# Fitting a helical minibinder to a putative aminoglycoside phosphotransferase

The site on this putative aminoglycoside phosphotransferase from Streptomyces poses a problem of mixed chemistry. Its helices present aromatic and aliphatic side chains, with charged groups and loop backbone close by. A binder has to cover the greasy surface without stranding polar atoms away from water or a partner.

Target sequence: MHGDFGPNNVLLDPDTFEVTAVVDWEFAHLGDPVEDLAWCEWIVRTHHPEHRIALGYFFRAYGGEVPPWRVRRTAMLTRCEELRQFCDRWEPNGPGVRLWQGRAAATADWQE

Starting minibinder, 80 residues: SEEERMARFRKRFRELVERSKKRVEEAKTPEEAYKVLEEASDETARLKKEYDVPLRQNLLEAMQLMSVLLSSGPLAELSQ

Structure prediction before any mutation:
């Protein structure tokens, strides 16, 4: 099933393997540290908003230069659009397309 | 060699994650668990400097640390 493959669809141990497999898959696919860093931030903001404060610790553990907010948000929006397009190829104007349109709109309204 | 240096870094990082996971699981409040996460984050950065790890090419350690600790103990319960 086409919707089963992607960063959010890996079926592994939820505490360790799910994230590890997602991280490995994302690095193999993207390879761009700015896009990867921003997408990790997107995951926290979207799926773990109660841990928003931990983003500072994540950036400290990363140790590299963290791009400005507008650069990170742009990278997030770019990925949302890529996922919207993937869903549109699978099922034009389907529920996945609407989901990612909504996620992109929410992401565009976020503040740092 | 560079391979030996990186292998020692990865071993030290894995040990750090394991110790920190146990400390988060033993934490009684989210505040205690976030303290562990802060300490582990700073230690991760220190290890990367100690072993001269190329920081710009790999986010894996930061992602693994966050994934493991945020899904452990009282921090996992905040997601409910």
């Amino acid at each position: 099933m086409h919707g089963d493959f992607g960063p959010n669809n890996v079926l592994l141990d939820p505490d360790t393997f799910e994230v590890t497999a997602v991280v490995d898959w994302e690095f193999a696919h993207l390879g761009d540290p700015v896009e990867d860093l921003a997408w990790c931030e997107w995951i926290v903001r979207t799926h773990h908003p109660e841990h928003r404060i931990a983003l500072g610790y994540f950036f400290r553990a990363y140790g590299g230069e963290v791009p400005p907010w507008r650069v990170r948000r742009t990278a997030m929006l770019t990925r949302c659009e890529e996922l919207r397009q993937f869903c549109d190829r699978w099922e034009p104007n389907g529920p996945g397309v609407r989901l990612w349109q909504g996620r992109a709109a929410a992401t565009a309204d976020w503040q740092e | 060699s560079e391979e030996e240096r990186m292998a020692r870094f990865r071993k030290r990082f894995r040990e750090l994650v394991e110790r920190s996971k146990k400390r988060v699981e033993e934490a009684k409040t989210p505040e205690e668990a976030y303290k562990v996460l802060e300490e582990a984050s700073d230690e991760t950065a220190r290890l990367k400097k100690e072993y001269d790890v190329p920081l710009r090419q790999n986010l894996l350690e930061a992602m693994q640390l966050m994934s493991v600790l945020l899904s452990s103990g009282p921090l996992a319960e905040l997601s409910q």

All structures and outcomes here are computed rather than measured, with each effect drawn from a comparison of modelled interfaces.

At the start, binder helix 2 lies along target Y57, R60 and A61, helix 3 covers target L37, F58 and Y62, and helix 4 meets the target loop at E50 and H51. Each step makes replacements in the running best, which is initially the starting binder.

## Step 1

Q: What does Y34Q/D42Q do in helix 2?

A: It is predicted to weaken binding greatly. In the running best, binder Y34 rests against target I53 and Y57 and hydrogen-bonds to target H51 and the E50 backbone, while binder D42 forms a salt bridge with target R60. Glutamine supplies neither a ring nor a charge. The variant cannot be placed reliably, so either loss could be responsible.

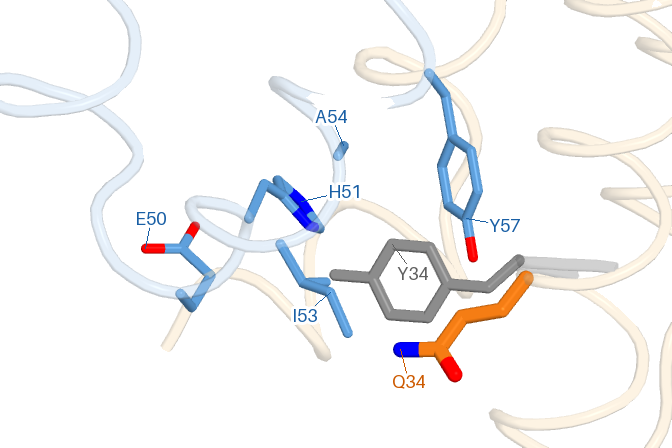
Y34Q, overlaid on the earlier pose, is shown with the old side chain gray, the new one orange and target E50, H51, I53 and Y57 blue. Each close-up shows one of several predicted models, with close polar atoms joined by dashes; the text follows the consensus of the predictions, so the two can differ.

## Step 2

Q: How does Y34N/A45D, also in helix 2, fare?

A: Predicted binding weakens sharply, and no dependable bound arrangement emerges. Asparagine is probably too short and polar to replace the tyrosine against target I53 and Y57. Binder A45 only grazes target R60 and A61, but aspartate adds a charge there and is less favorable in a helix.

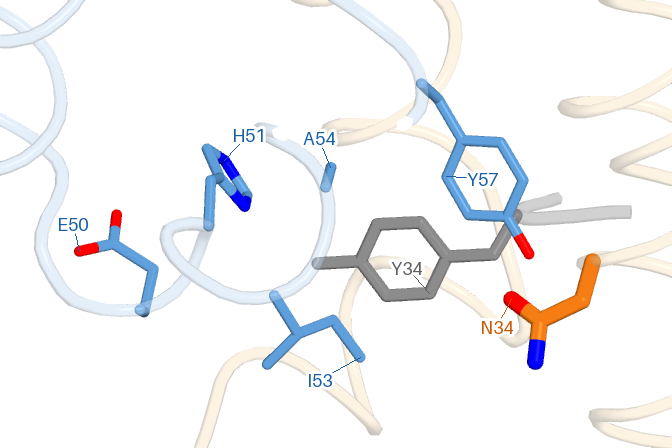
Y34N is shown beside target E50, H51, I53 and Y57.

## Step 3

Q: What follows from Y34L/M66R, spanning helices 2 and 3?

A: The pair is predicted to weaken binding severely, leaving the binder's placement uncertain. Leucine keeps some of the tyrosine's hydrophobicity but has no hydrogen-bonding group. Binder M66 lies against target Y57 and F58, where arginine may bury an unpaired charge. The two effects cannot be separated.

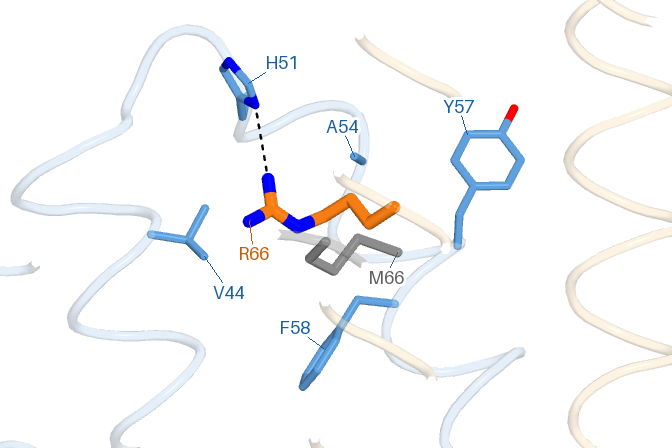
M66R appears with target A54, Y57 and F58.

## Step 4

Q: What happens with L37M/L70Q in the same two helices?

A: Binding is predicted to weaken greatly. Binder L37 normally meets target Y57, and binder L70 meets target H51 and A54. Methionine is more flexible than leucine and glutamine more polar, so either might loosen the packing, though there is no trustworthy structure to check.

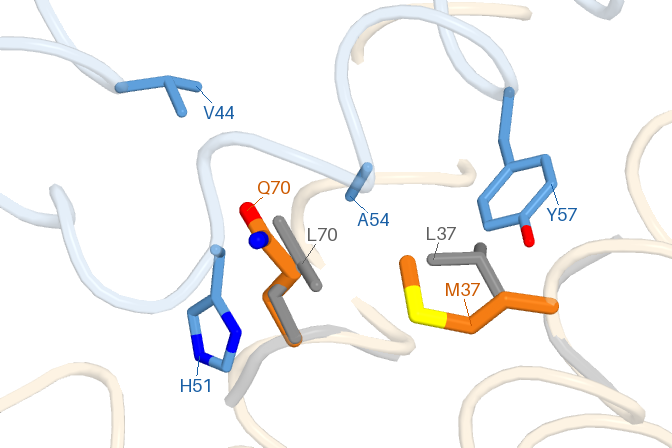
L37M and L70Q are overlaid on the earlier pose near target H51, A54 and Y57.

## Step 5

Q: How does the binder respond to L59F/S79Y in helices 3 and 4?

A: Much weaker binding is predicted, with no reliable docking position. Binder L59 sits among target F27, D36, L37 and Y62, while binder S79 hydrogen-bonds to target E50. Both replacements add bulky rings, which may crowd these spots.

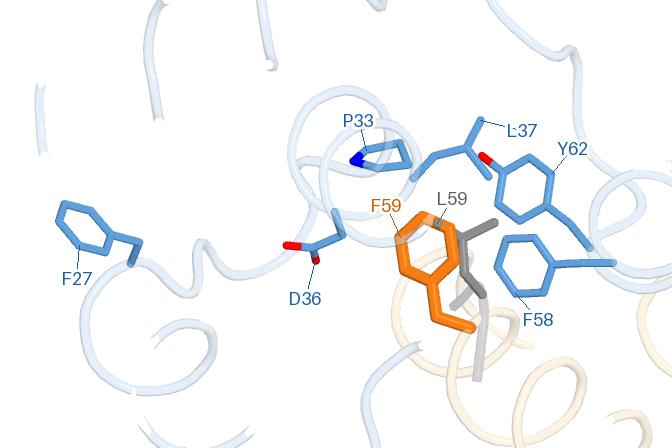
L59F is drawn among target F27, D36, L37, F58 and Y62.

## Step 6

Q: What is the effect of N58R/M63K in helix 3?

A: It is predicted to strengthen binding, and the variant becomes the running best. Binder N58 has no lasting contact, whereas arginine reaches target Y62 and hydrogen-bonds to the target G63 backbone. Binder K63 keeps the methionine's contact with target C40 but not F27, and binder L55 gains packing against target P33.

Both new side chains combine a long hydrocarbon stem with a positive tip, which plausibly suits a greasy patch with polar borders. Neither can be credited alone.

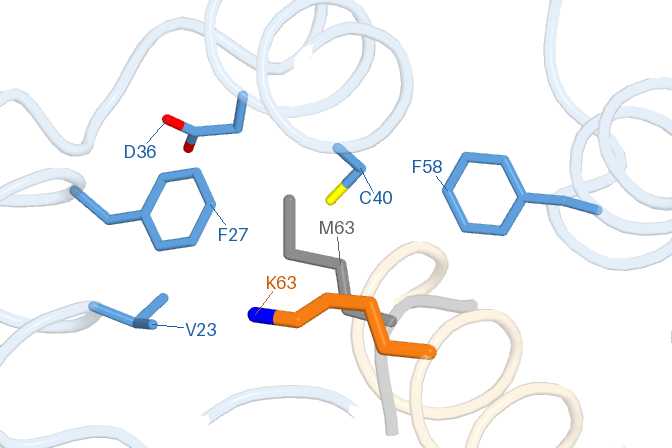
M63K is shown near target F27, D36, C40 and F58.

## Step 7

Q: Does S67A/V68T, further along helix 3, alter binding?

A: Predicted binding is essentially unchanged, so the running best stays. Alanine makes a contact with target F17 that serine lacks, while neither residue at binder position 68 engages the target steadily. Binder M66 trades target Y57 for A54, and binder L75 picks up target H51, without evident net benefit.

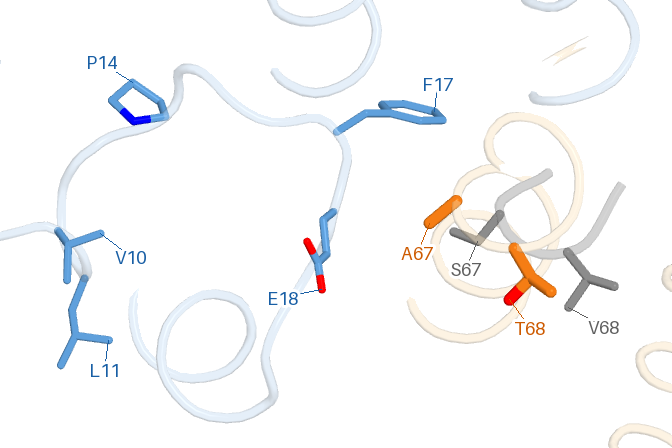
S67A and V68T appear with target P14, F17 and E18.

## Step 8

Q: What comes of P30L/L60A in helices 2 and 3?

A: This pair is predicted to strengthen binding and joins N58R/M63K in the running best. Neither position holds a steady target contact before or after, and binder Y34 even loses its hydrogen bond to target H51. The contacts do not explain the gain, although an effect on the binder's own helices is possible.

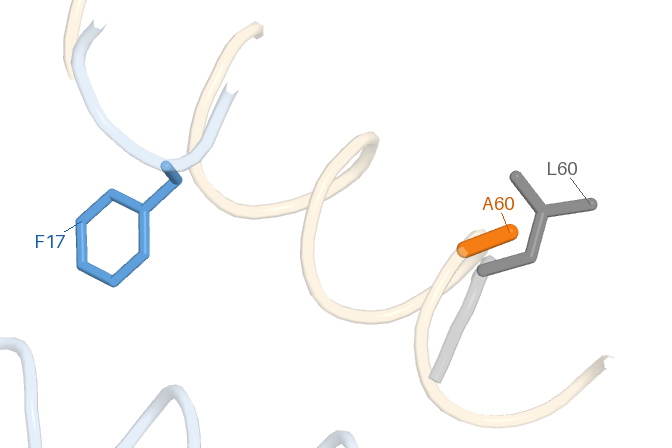
L60A is shown with target F17.

## Step 9

Q: Where does S41A/L78F, in helices 2 and 4, lead?

A: Binding is predicted to weaken. Alanine still fits against target Y57 and A61 but loses the serine's hydrogen bond to the Y57 backbone. At binder position 78, phenylalanine contacts target E50 in place of H51. Binder K63 and L70 also lose packing against target F58 and A54, respectively, although binder Y34 regains its bond to target H51. This step alone cannot assign the cost.

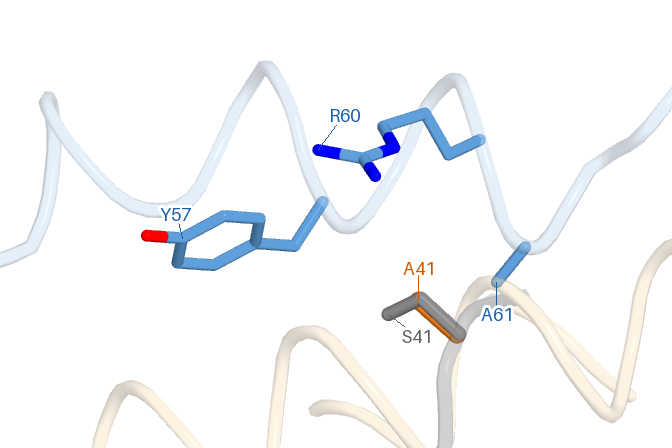
S41A is drawn beside target Y57, R60 and A61.

## Step 10

Q: What does L59A/L75A do in helices 3 and 4?

A: It is predicted to weaken binding greatly. Binder L59 spans target D36, L37, F58 and Y62, but alanine reaches only Y62. Binder L75 merely brushes target H51, and its replacement forms a backbone hydrogen bond there. An underfilled pocket at position 59 is a plausible cause, though not an isolated one, and binder M66 and L70 also change partners.

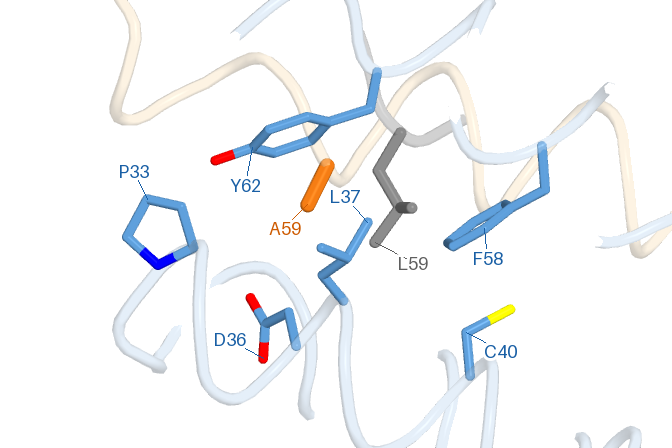
L59A appears among target D36, L37, F58 and Y62.

## Step 11

Q: How does the combination S41A/S67A behave?

A: It is predicted to leave binding about the same and is not kept. Binder A41 retains packing against target Y57 and A61 without the hydrogen bond, and binder A67 only skims target F17. The serine hydroxyl at position 41 therefore seems dispensable, which casts suspicion on L78F in step 9.

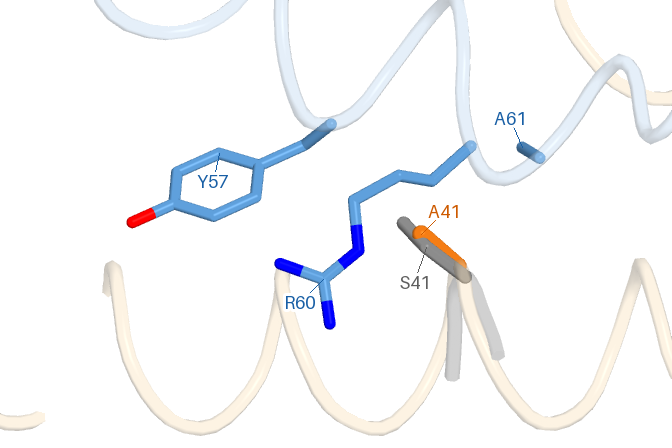
S41A is shown against target Y57, R60 and A61.

## Step 12

Q: What about S41A/T44L, a turn apart on helix 2?

A: No appreciable change in binding is predicted, and the running best stands. Binder A41 contacts target Y57, R60 and A61. Binder T44 rests on target A61, whereas the larger leucine hardly meets it, so the added hydrophobic bulk appears to find no useful surface.

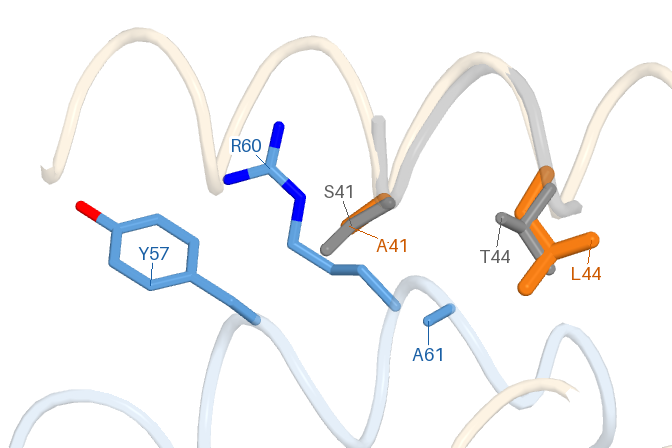
S41A and T44L are drawn with target Y57, R60 and A61.

## Step 13

Q: How does K48I/L70F, in helices 2 and 3, compare?

A: Predicted binding weakens sharply. Binder K48 hydrogen-bonds to the backbone of target A61 and Y62, where a helix ends and carbonyl groups typically lack partners. The isoleucine side chain cannot donate such bonds and makes only glancing contact. Binder R58 also loses its bond to target G63.

Binder F70 keeps the leucine's contacts with target H51 and A54 and adds I53. The lost hydrogen bonds may outweigh that packing, or the ring may itself shift the binder.

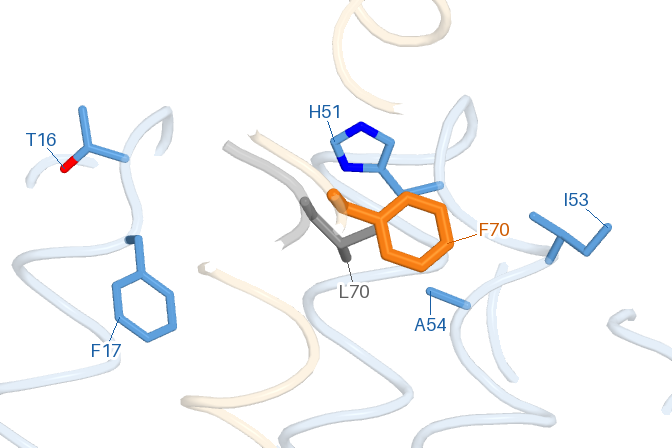
L70F appears beside target H51, I53 and A54.

## Step 14

Q: What results from V53I/L55E, in helix 3 and the loop before it?

A: Binding is predicted to hold level, and neither replacement is kept. Binder position 53 has no persistent target contact either way. Glutamate gives up the leucine's packing against target P33 and lightly touches target Y62 and E65, suggesting that the P33 contact is not essential.

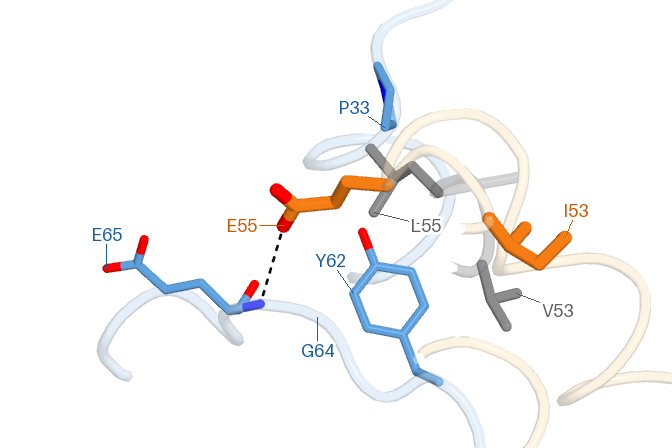
V53I and L55E are shown near target P33, Y62 and E65.

## Step 15

Q: What does D42K/L55Y bring to helices 2 and 3?

A: Predicted binding stays about the same, as does the running best. Lysine replaces the salt bridge to target R60 with packing that brings like charges together. Binder E38 also loses its bridge to that arginine, and binder K48 its bond to target Y62. Meanwhile, binder Y55 retains contact with target P33 and hydrogen-bonds to target D36. Either gains offset losses, or these salt bridges contribute little.

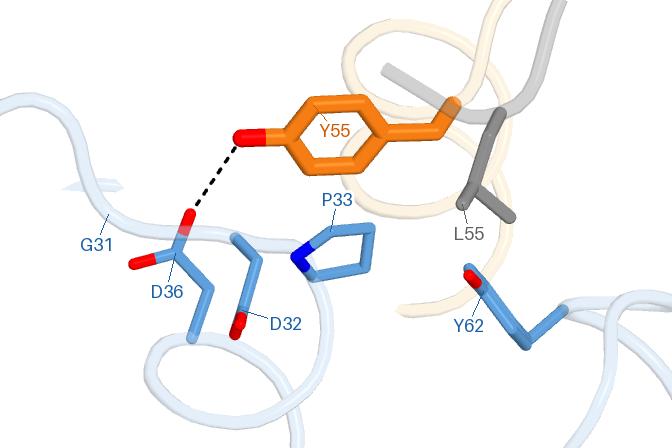
L55Y is drawn with target P33, D36 and Y62.

## Step 16

Q: How does A45V/L59F, in the same helices, turn out?

A: It is predicted to weaken binding. Valine settles against target A61, and phenylalanine adds target C40 to the leucine's contacts. However, binder S41 loses packing against target Y57, and binder K63 against target F58. The extra bulk may displace its neighbors, a reading consistent with step 5, though L59F is not tested alone.

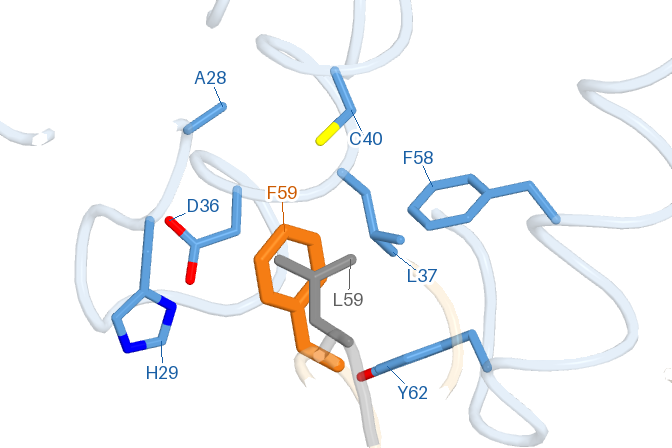
L59F appears among target D36, L37, C40, F58 and Y62.

## Step 17

Q: What happens with Q64K/S79K in helices 3 and 4?

A: Binding is predicted neither to strengthen nor to weaken appreciably, so the pair is not carried forward. Binder K64 just reaches target E18, where glutamine has no stable contact. Binder K79 loses the serine's hydrogen bond, now to target H51, and grazes target E50. Elsewhere, binder R56 gains a salt bridge to target D36 while binder K48 loses its bond to target Y62, changes that may balance out.

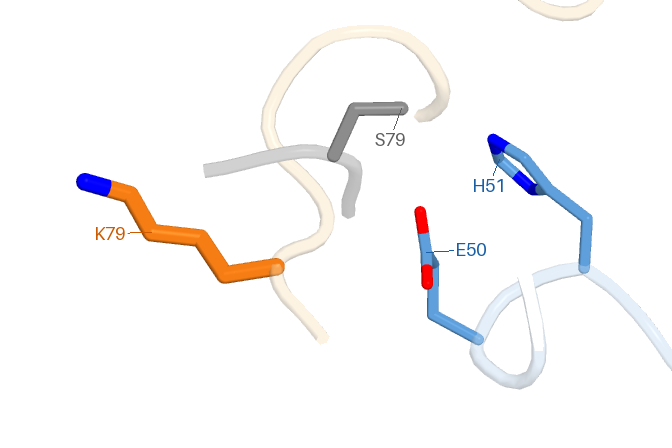
S79K is shown beside target E50 and H51.

## Step 18

Q: What is the effect of S67A/L78F in helices 3 and 4?

A: The pair is predicted to weaken binding. Binder position 67 makes no consistent contact, while binder F78 touches target E50 as well as the leucine's partner, H51. Since S41A/S67A is neutral but either replacement fares worse alongside L78F, the phenylalanine is the likely cause. Its contacts do not reveal why.

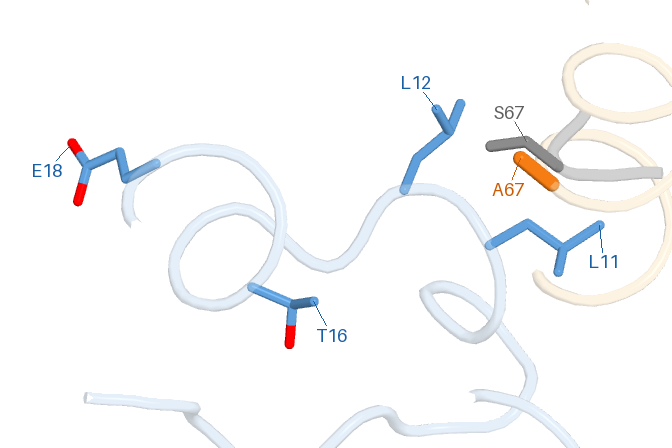
S67A is drawn with target L11, L12, T16 and E18.

## The overall best and what this target wants

The best design comes from step 8 and carries P30L/N58R/L60A/M63K. It is predicted to bind far more strongly than the starting design. In its confidently modelled interface, binder K63 lies against target C40 and F58 and forms a salt bridge with target D24.

Final sequence: SEEERMARFRKRFRELVERSKKRVEEAKTLEEAYKVLEEASDETARLKKEYDVPLRQRLAEAKQLMSVLLSSGPLAELSQ

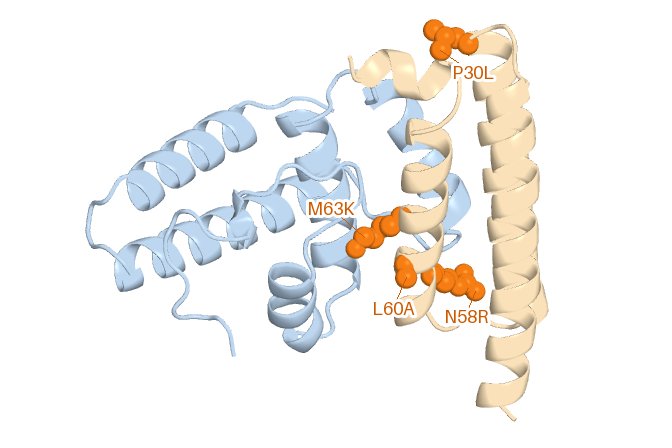
The final complex is shown with the target pale blue, the binder pale orange and the side chains that differ from the start as orange spheres.

The predictions favor a closely fitted hydrophobic center, with binder Y34 against target I53, and binder L37, L59, A62, M66 and L70 over the surface around target A54, Y57, F58 and Y62. Because replacements come in pairs, individual preferences remain inferences. Tyrosine looks best at binder position 34, and leucine at 59, 70 and 78.

At the border, the predictions favor long, positive side chains: binder K48 and R58 to hydrogen-bond with the target backbone from A61 to G63, and binder K63 to reach target D24. A small residue, serine or alanine, serves at binder position 41, while positions 55 and 67 appear tolerant. The changes to avoid are removing the ring at binder position 34, shrinking 59, putting phenylalanine at 59, 70 or 78, making 66 or 70 polar, and removing the hydrogen-bond donor at 48.